The target is an acyl carrier protein from Actinomycetes.

Target sequence: MYDTTTNDITTTDDIRTELQDWLCAYLAEELRLPEGSIDPEQPMSAYGLDSVRAITLITEAEELTGCELDPNALWEFPTVVSFAGLLAEHVTAAVTSGPPLAK

Starting minibinder sequence: SPPPVSEAEREELKEIEEAFNELVDEFRDILRERKAIKREAEAEGLSEEEARELQREFVLRSKERIKERYRDAMKYPVIRSFVEEFIELLL

Folding the sequences together gives this model.
């Protein structure tokens, strides 16, 4: 019944999973690939994600999560797993943080 | 170091980088405004079809504006590629 740190970790993992699912579905539709074909551990560029679509994805992710993201974020976080992790950290920090502002 | 990038070449590269960053920023603003148009249309009670038409008109005007504004800068491959990708993008 006890849950403190575990709840926080579980909440972030739930957000991460939802974001991963969203990203995979978004990429499959945007890149006209079969549903379920996106491997979350492959670089998104391996599926032919170009610069305009990468910026579009980042902008959609900002709207979905309320985060501010660097337009170059996908160079540092090139996979669905890593990008969803970045987004989940931002979402979790915004919910639980006080000052300073989340990055 | 030889052959060094001349001051003129260095200035040109800086200008290209600045223009590209402005283009990316404008594109992101276009995407955000497209979504804002939908939210405003819904708040005014417009149908989904009416909202889509307003968005489509805005995107088409935005593509023409970007093409015209960056016409000269499109001599640079990075800018040309981005503009051409935007023109082909379905939103």

All structures and binding effects described here are computed predictions; none has been measured in a lab.

The first variant of the binder, L31S/E85M/L89I, makes predicted binding much weaker. In the starting design, binder L31 rests against target T56 and T59, binder E85 lies against target D50 and V52, and binder L89 covers target V52 and R53. The variant has no reliable placement on the target. Shrinking one leucine and reshaping the other may cost packing, but the three effects can't be separated.

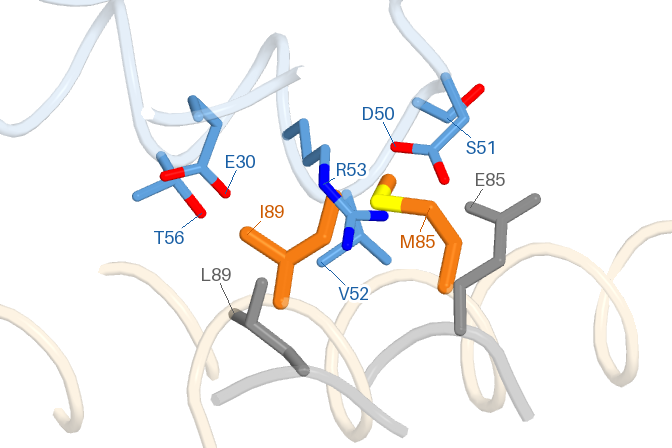
E85M and L89I, overlaid on the parent's pose near target D50, V52 and R53, with old side chains gray, new ones orange and target residues blue. In every panel, a dashed line is a polar contact in that particular model; the text follows the consensus of the predictions, so the two can differ.

Adding F27Y/R28K/F82M to the binder should make binding far weaker. Both original phenylalanines press against target V52 and I55, while binder R28 touches target I55 and forms a salt bridge with target E62. No dependable complex emerges after the change. Plausibly, this greasy patch suits plain aromatic rings better than a hydroxyl-bearing tyrosine or a flexible methionine.

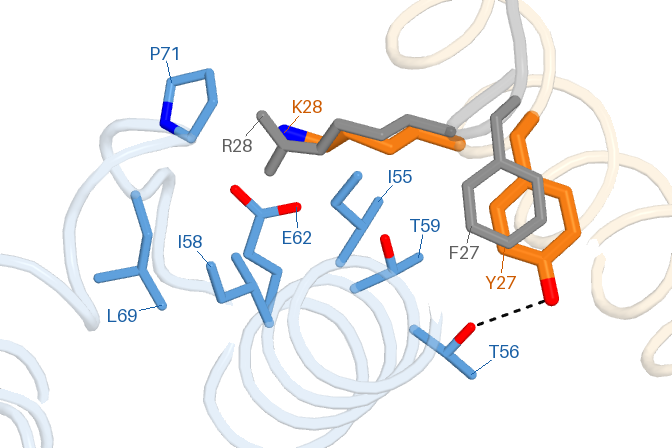
R28K and F27Y, with target I55, T59 and E62.

Introduced into the parent sequence, K35R/F86L produces a predicted loss in binding. The arginine keeps the lysine's salt bridge to target E60 and its contact with target E63, and binder position 86 only grazes target V52 either way. Elsewhere, binder R28 gains contact with target P71, while binder E85 loses a hydrogen bond to the backbone of target V52, which may contribute to the decline.

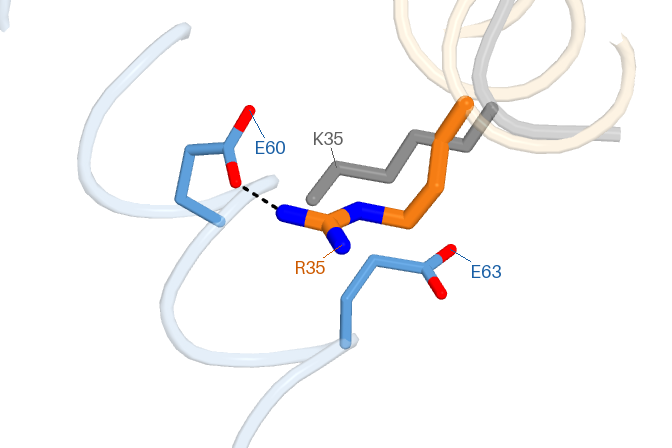
K35R beside target E60 and E63.

F27T/E85L makes modelled binding much weaker. Leucine removes a negative charge that sat close to target D50, which sounds helpful, but its side chain cannot hydrogen-bond. Threonine, meanwhile, is far smaller than the ring that lay on target V52 and I55. Lost packing is a reasonable guess, though the variant's position is too uncertain to confirm it.

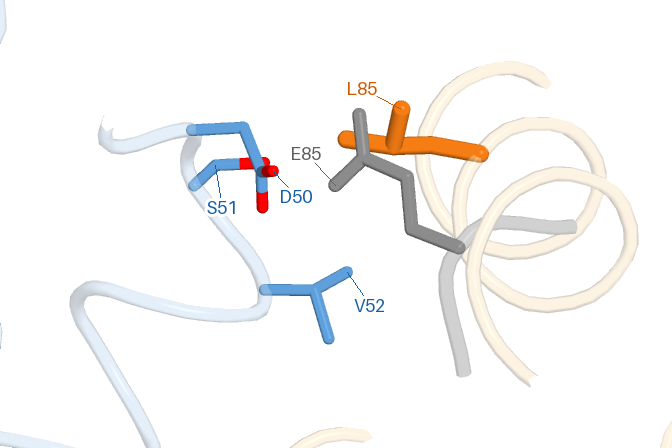
E85L with target D50, S51 and V52.

Adding L31K/K35R/E85R should weaken binding greatly. Extra positive charge might seem a natural match for target D50, E60 and E63, yet the binder no longer settles into a clear position. The lysine replaces a leucine that faced the uncharged target T56 and T59, and binder position 85 is near target R53 as well as D50, so the new charges may be poorly placed.

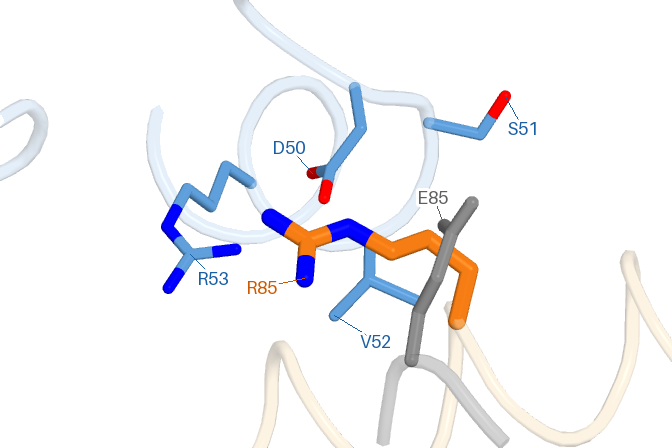
E85R, overlaid on the parent's pose near target D50, V52 and R53.

In the parent sequence, L31D/K63Y produces a predicted gain in binding. Where the leucine leaned on target T56 and T59, the aspartate touches T59 and hydrogen-bonds to it; a short carboxylate is a good partner for a threonine hydroxyl. Binder K35 also gains a hydrogen bond to target T59, and binder V24 and R28 reach target P71. In exchange, binder F27 leaves target V52, and binder R28 gives up target I55 and E62.

Binder position 63, on the second helix, has no lasting contact with the target before or after. That makes L31D the likelier cause, although it isn't tested alone. Both mutations carry forward into the new parent sequence.

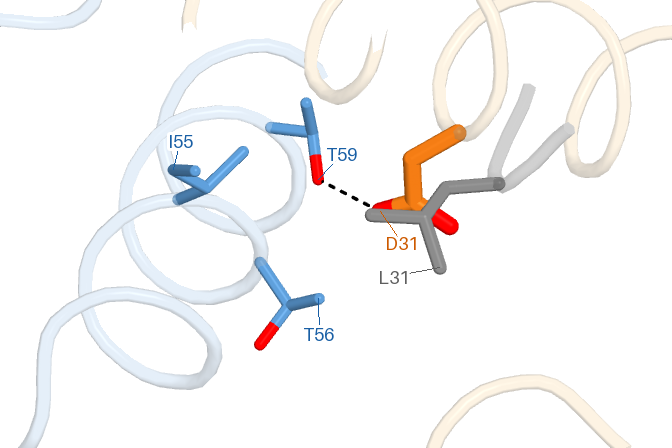
L31D with target I55, T56 and T59.

F27I/F82Y/F86N makes computed binding much weaker than that of the new parent. There, binder F27 sits on target I55, binder F82 on target S51 and V52, and binder F86 on target V52. The variant removes two rings and adds polarity to the third, and no trustworthy bound arrangement remains. The likely problem is poorer hydrophobic cover for this patch.

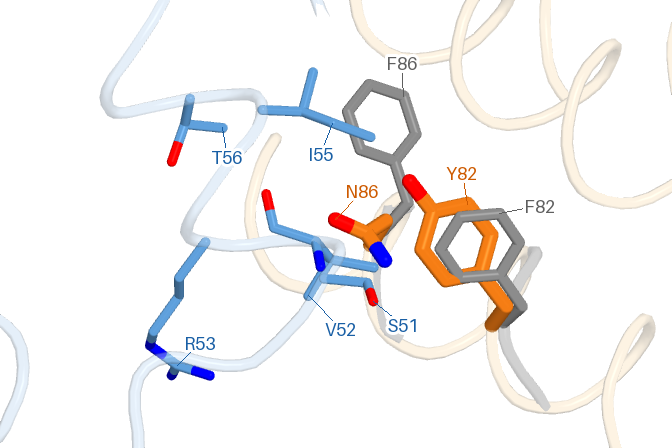
F82Y and F86N, overlaid on the parent's pose near target S51, V52 and I55.

Putting F82L/E85D/F86Q into the binder should make binding far weaker. The glutamine does engage, touching target V52 and I55 and hydrogen-bonding to the V52 backbone. But the smaller residues at binder positions 82 and 85 now only brush target V52, and position 82 loses target S51. The new polar contact apparently can't repay the looser fit along the binder's third helix.

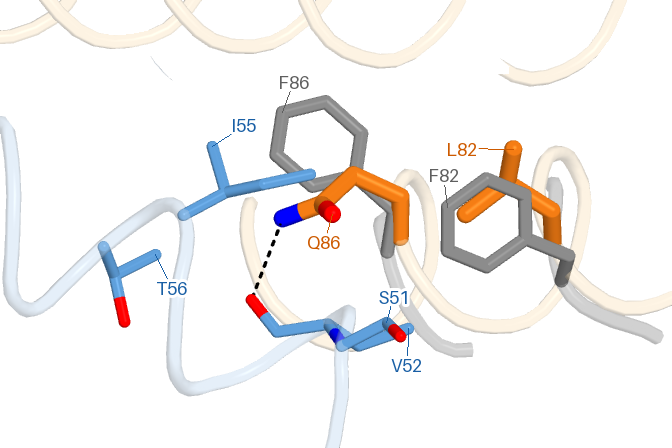
F86Q and F82L beside target S51, V52 and I55.

Introduced into the parent sequence, K35R/L89Q produces a large predicted loss. The arginine adds a salt bridge with target E63 but drops the lysine's hydrogen bond to target T59. The glutamine finds a hydrogen bond to target E30 and stays on V52, yet abandons the leucine's packing against target R53 and T56. Binder V24 also loses target P71. These losses seem to outweigh the gains, which include binder R28 pairing with target E62 and binder F82 reaching target I55.

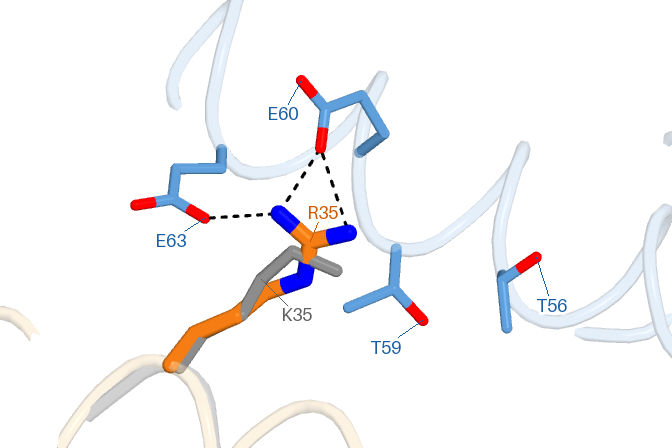
K35R with target T59, E60 and E63.

N21Q/V24M/D29R makes predicted binding much weaker. Binder V24 nestles against target I55 and P71, whereas the methionine in this variant only skims I55. Binder positions 21 and 29 make no persistent target contact in either form, and binder R28 regains its salt bridge to target E62. The looser packing could come from the methionine or from its altered neighbors on the first helix, so the cause stays open.

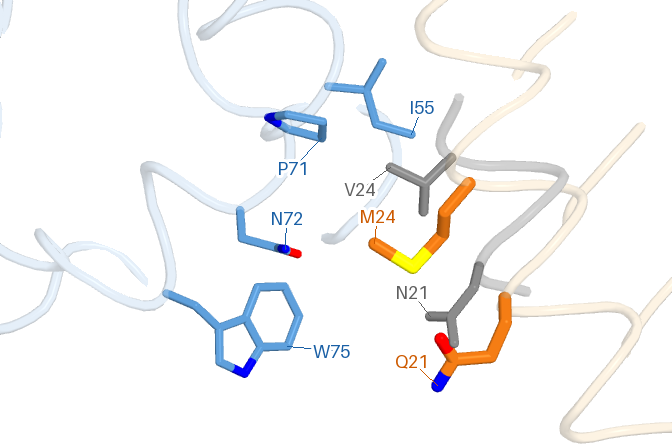
V24M and N21Q near target I55, P71, N72 and W75.

Adding R39N/F82I/L89Y should reduce binding sharply. Asparagine cannot keep the salt bridge from binder R39 to target E63, isoleucine replaces the ring on target S51 and V52, and tyrosine brings extra bulk to the leucine's spot by target V52, R53 and T56. Any of these could explain why the variant can't be placed with confidence.

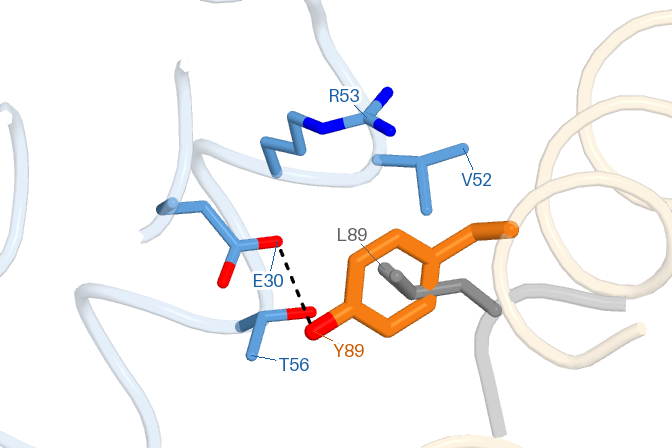
L89Y among target E30, V52, R53 and T56.

Made in the parent sequence, K35T/R39N produces a large loss in modelled binding. Binder K35 and R39 are long, positive side chains that pair with target E60 and E63, respectively, and the lysine also hydrogen-bonds to target T59. With short, neutral replacements, there is no well-defined complex. Charge pairing along this acidic target helix therefore looks important.

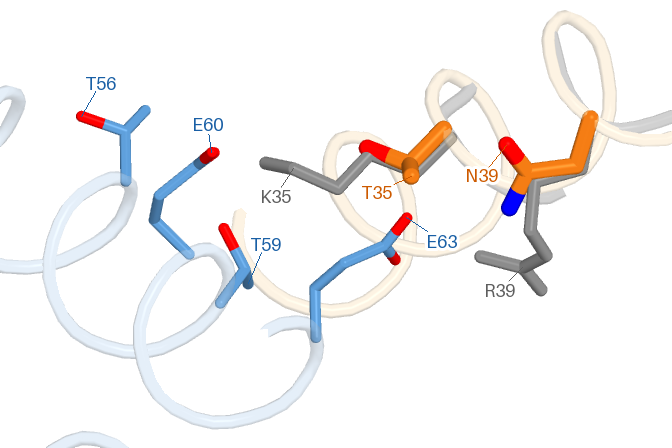
K35T and R39N, overlaid on the parent's pose near target T59, E60 and E63.

F27Y/R32E/E85D is predicted to make binding far weaker. Binder R32 forms salt bridges with target E62 and E68, so a glutamate there would probably turn attraction into repulsion. The other mutations add a hydroxyl to the ring on target I55 and shorten the acid beside target D50 and V52. With no reliable bound structure, the charge reversal remains only a suspect.

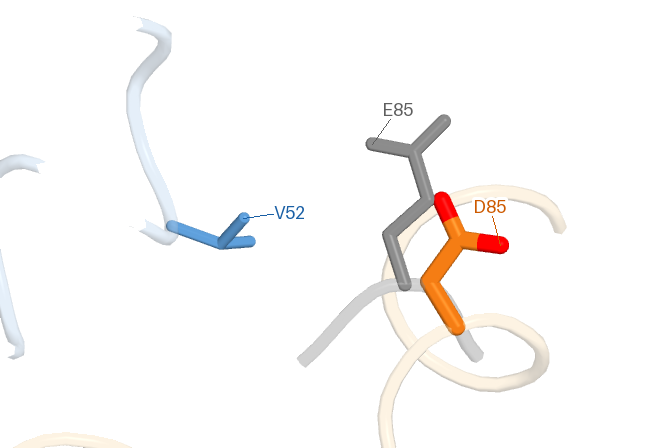
E85D, overlaid on the parent's pose next to target V52.

Adding V24M/L46G/R65K to the binder should make binding tighter. This time the methionine sits against target I55, though it lacks the valine's contact with target P71. Binder position 46, in a loop, and position 65, on the second helix, make no sustained contact with the target.

The contacts don't readily explain the gain. Glycine might ease the loop's turn, and the contrast with N21Q/V24M/D29R suggests that the mutations accompanying the methionine matter. All three changes join the parent sequence.

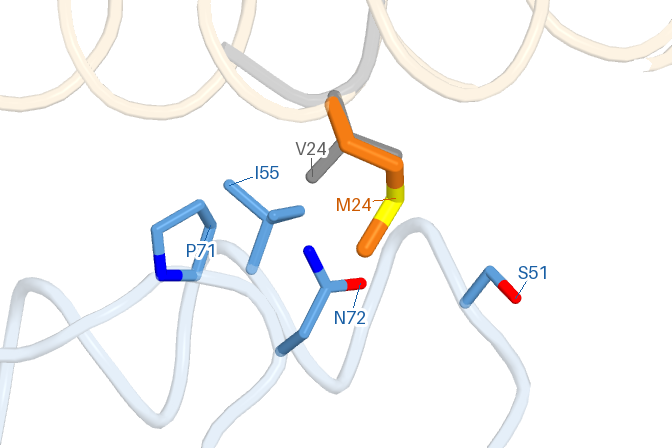
V24M with target S51, I55, P71 and N72.

Introduced into this updated parent, M24E/R28K/L89F produces a large predicted loss. The glutamate touches target P71 instead of I55. The lysine preserves the arginine's contact with target P71 and its hydrogen bond to the backbone of target L69, and adds a salt bridge to target E62. The phenylalanine meets the same target residues as the leucine did. Trading hydrophobic contact with target I55 for a charge is the most visible possible cost.

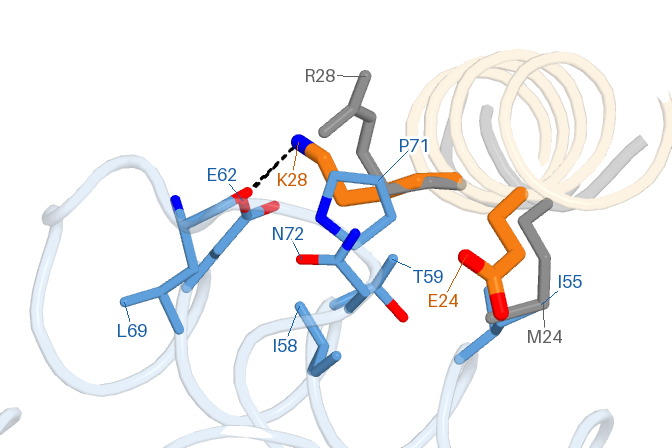
R28K and M24E near target I55, E62, L69 and P71.

M24H/F82W makes computed binding weaker. The histidine keeps contact with target I55 and adds P71, while the tryptophan stays on target V52 and swaps packing against target S51 for a hydrogen bond to it. Nothing here clearly accounts for the drop, though the new rings may fit less comfortably.

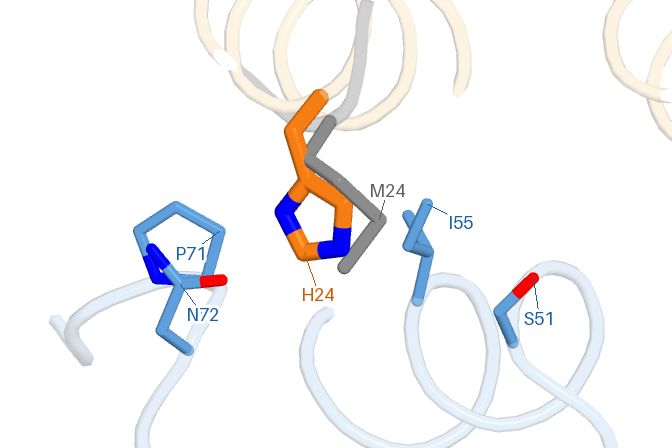
M24H beside target I55, P71 and N72.

With R39P/F86A added, the binder should bind more weakly. Proline gives up the salt bridge to target E63 and may distort the binder's first helix. Alanine makes only glancing contact with target V52 and I55, where the phenylalanine rested on V52. Binder R28 and R32 gain salt bridges to target E62 and E68, respectively, perhaps softening the loss, but binder D25 ends up near the similarly charged target D70.

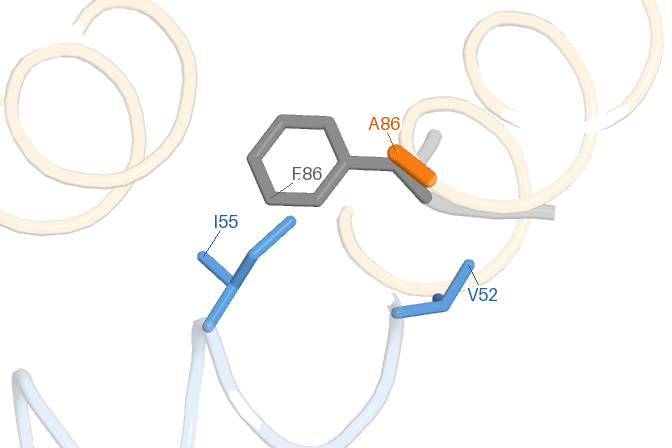
F86A with target V52 and I55.

In the parent sequence, F20K/M24K/K35R produces a steep fall in predicted binding. Binder position 20 loses its faint contact with target S51 and W75. The lysine at binder position 24 still touches target I55 and hydrogen-bonds to target N72, but brings a charge to a hydrophobic spot. K35R again trades the hydrogen bond to target T59 for a salt bridge to E63. Both that charge and that trade may be unfavorable.

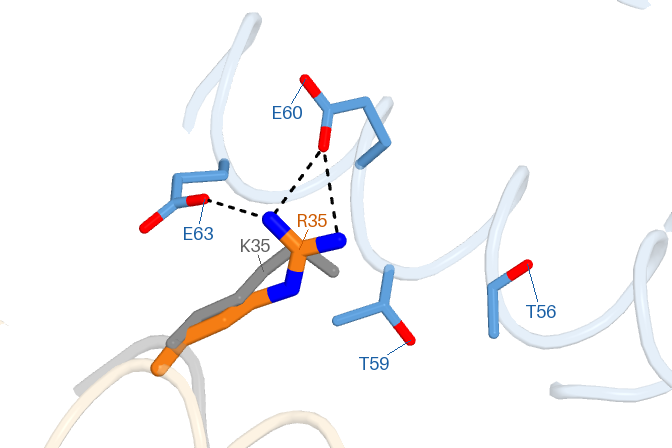
K35R near target T56, T59, E60 and E63.

P4A/M24L/L89M makes modelled binding weaker. Binder position 4, in a loop, has no stable target contact. The new leucine touches target I55 and P71, and the new methionine keeps position 89's contacts with target V52, R53 and T56. Binder F82 slips off target S51, but otherwise the contacts offer little explanation.

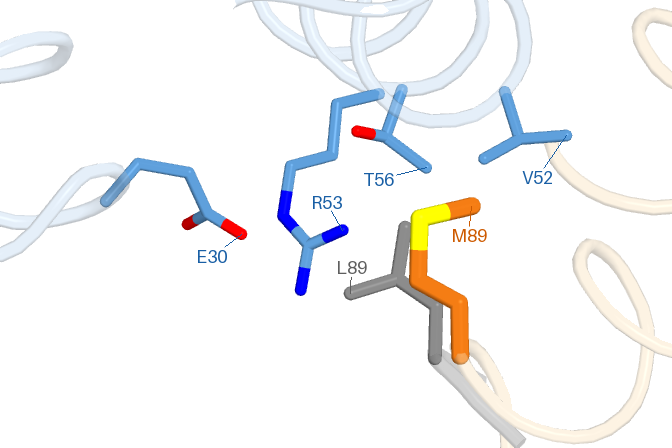
L89M among target E30, V52, R53 and T56.

The best design overall is L31D/K63Y combined with V24M/L46G/R65K. It is predicted to bind far better than the starting design, with a confidently modelled interface.

Final sequence: SPPPVSEAEREELKEIEEAFNELMDEFRDIDRERKAIKREAEAEGGSEEEARELQREFVLRSYEKIKERYRDAMKYPVIRSFVEEFIELLL

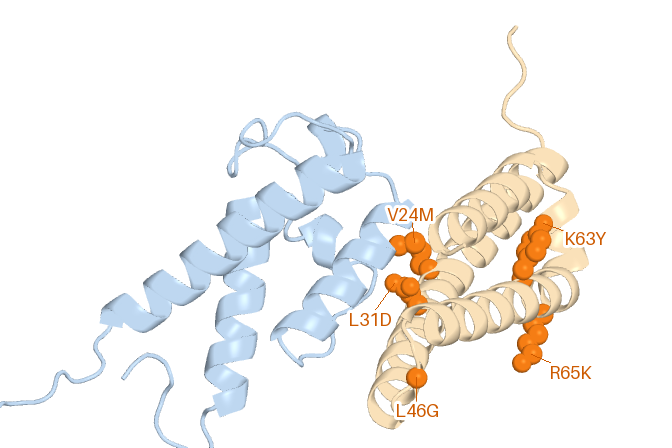
The final complex, with the target pale blue, the binder pale orange and the side chains that differ from the start as orange spheres.

The predictions favor a binder that covers the target's V52 and I55 patch with hydrophobic side chains. Binder M24 and F27 meet target I55 from the first helix. From the third, binder F82, F86 and L89 gather around target V52, with the leucine extending to target R53 and T56. Binder E85 remains close to target D50 despite their like charges; no variant replacing it does better, though each also changes other interface residues.

Beside that patch, the predictions favor precisely placed polar groups: a short acid at binder position 31 and a lysine at 35 to hydrogen-bond with target T59, and binder R28 to reach the backbone of target L69. The positive side chains of binder R32, K35 and R39 pair with target E62, E60 and E63, respectively.

They disfavor shrinking the binder's interface phenylalanines or making them polar, replacing its L89, putting a charge at its position 24, and removing or reversing the charges that face the target's glutamates. Even the conservative K35R appears only in variants with weaker predicted binding. Because every variant combines mutations, these preferences are inferences from the overall pattern, which suggests that a new hydrogen bond or salt bridge is often not worth loosening the hydrophobic fit.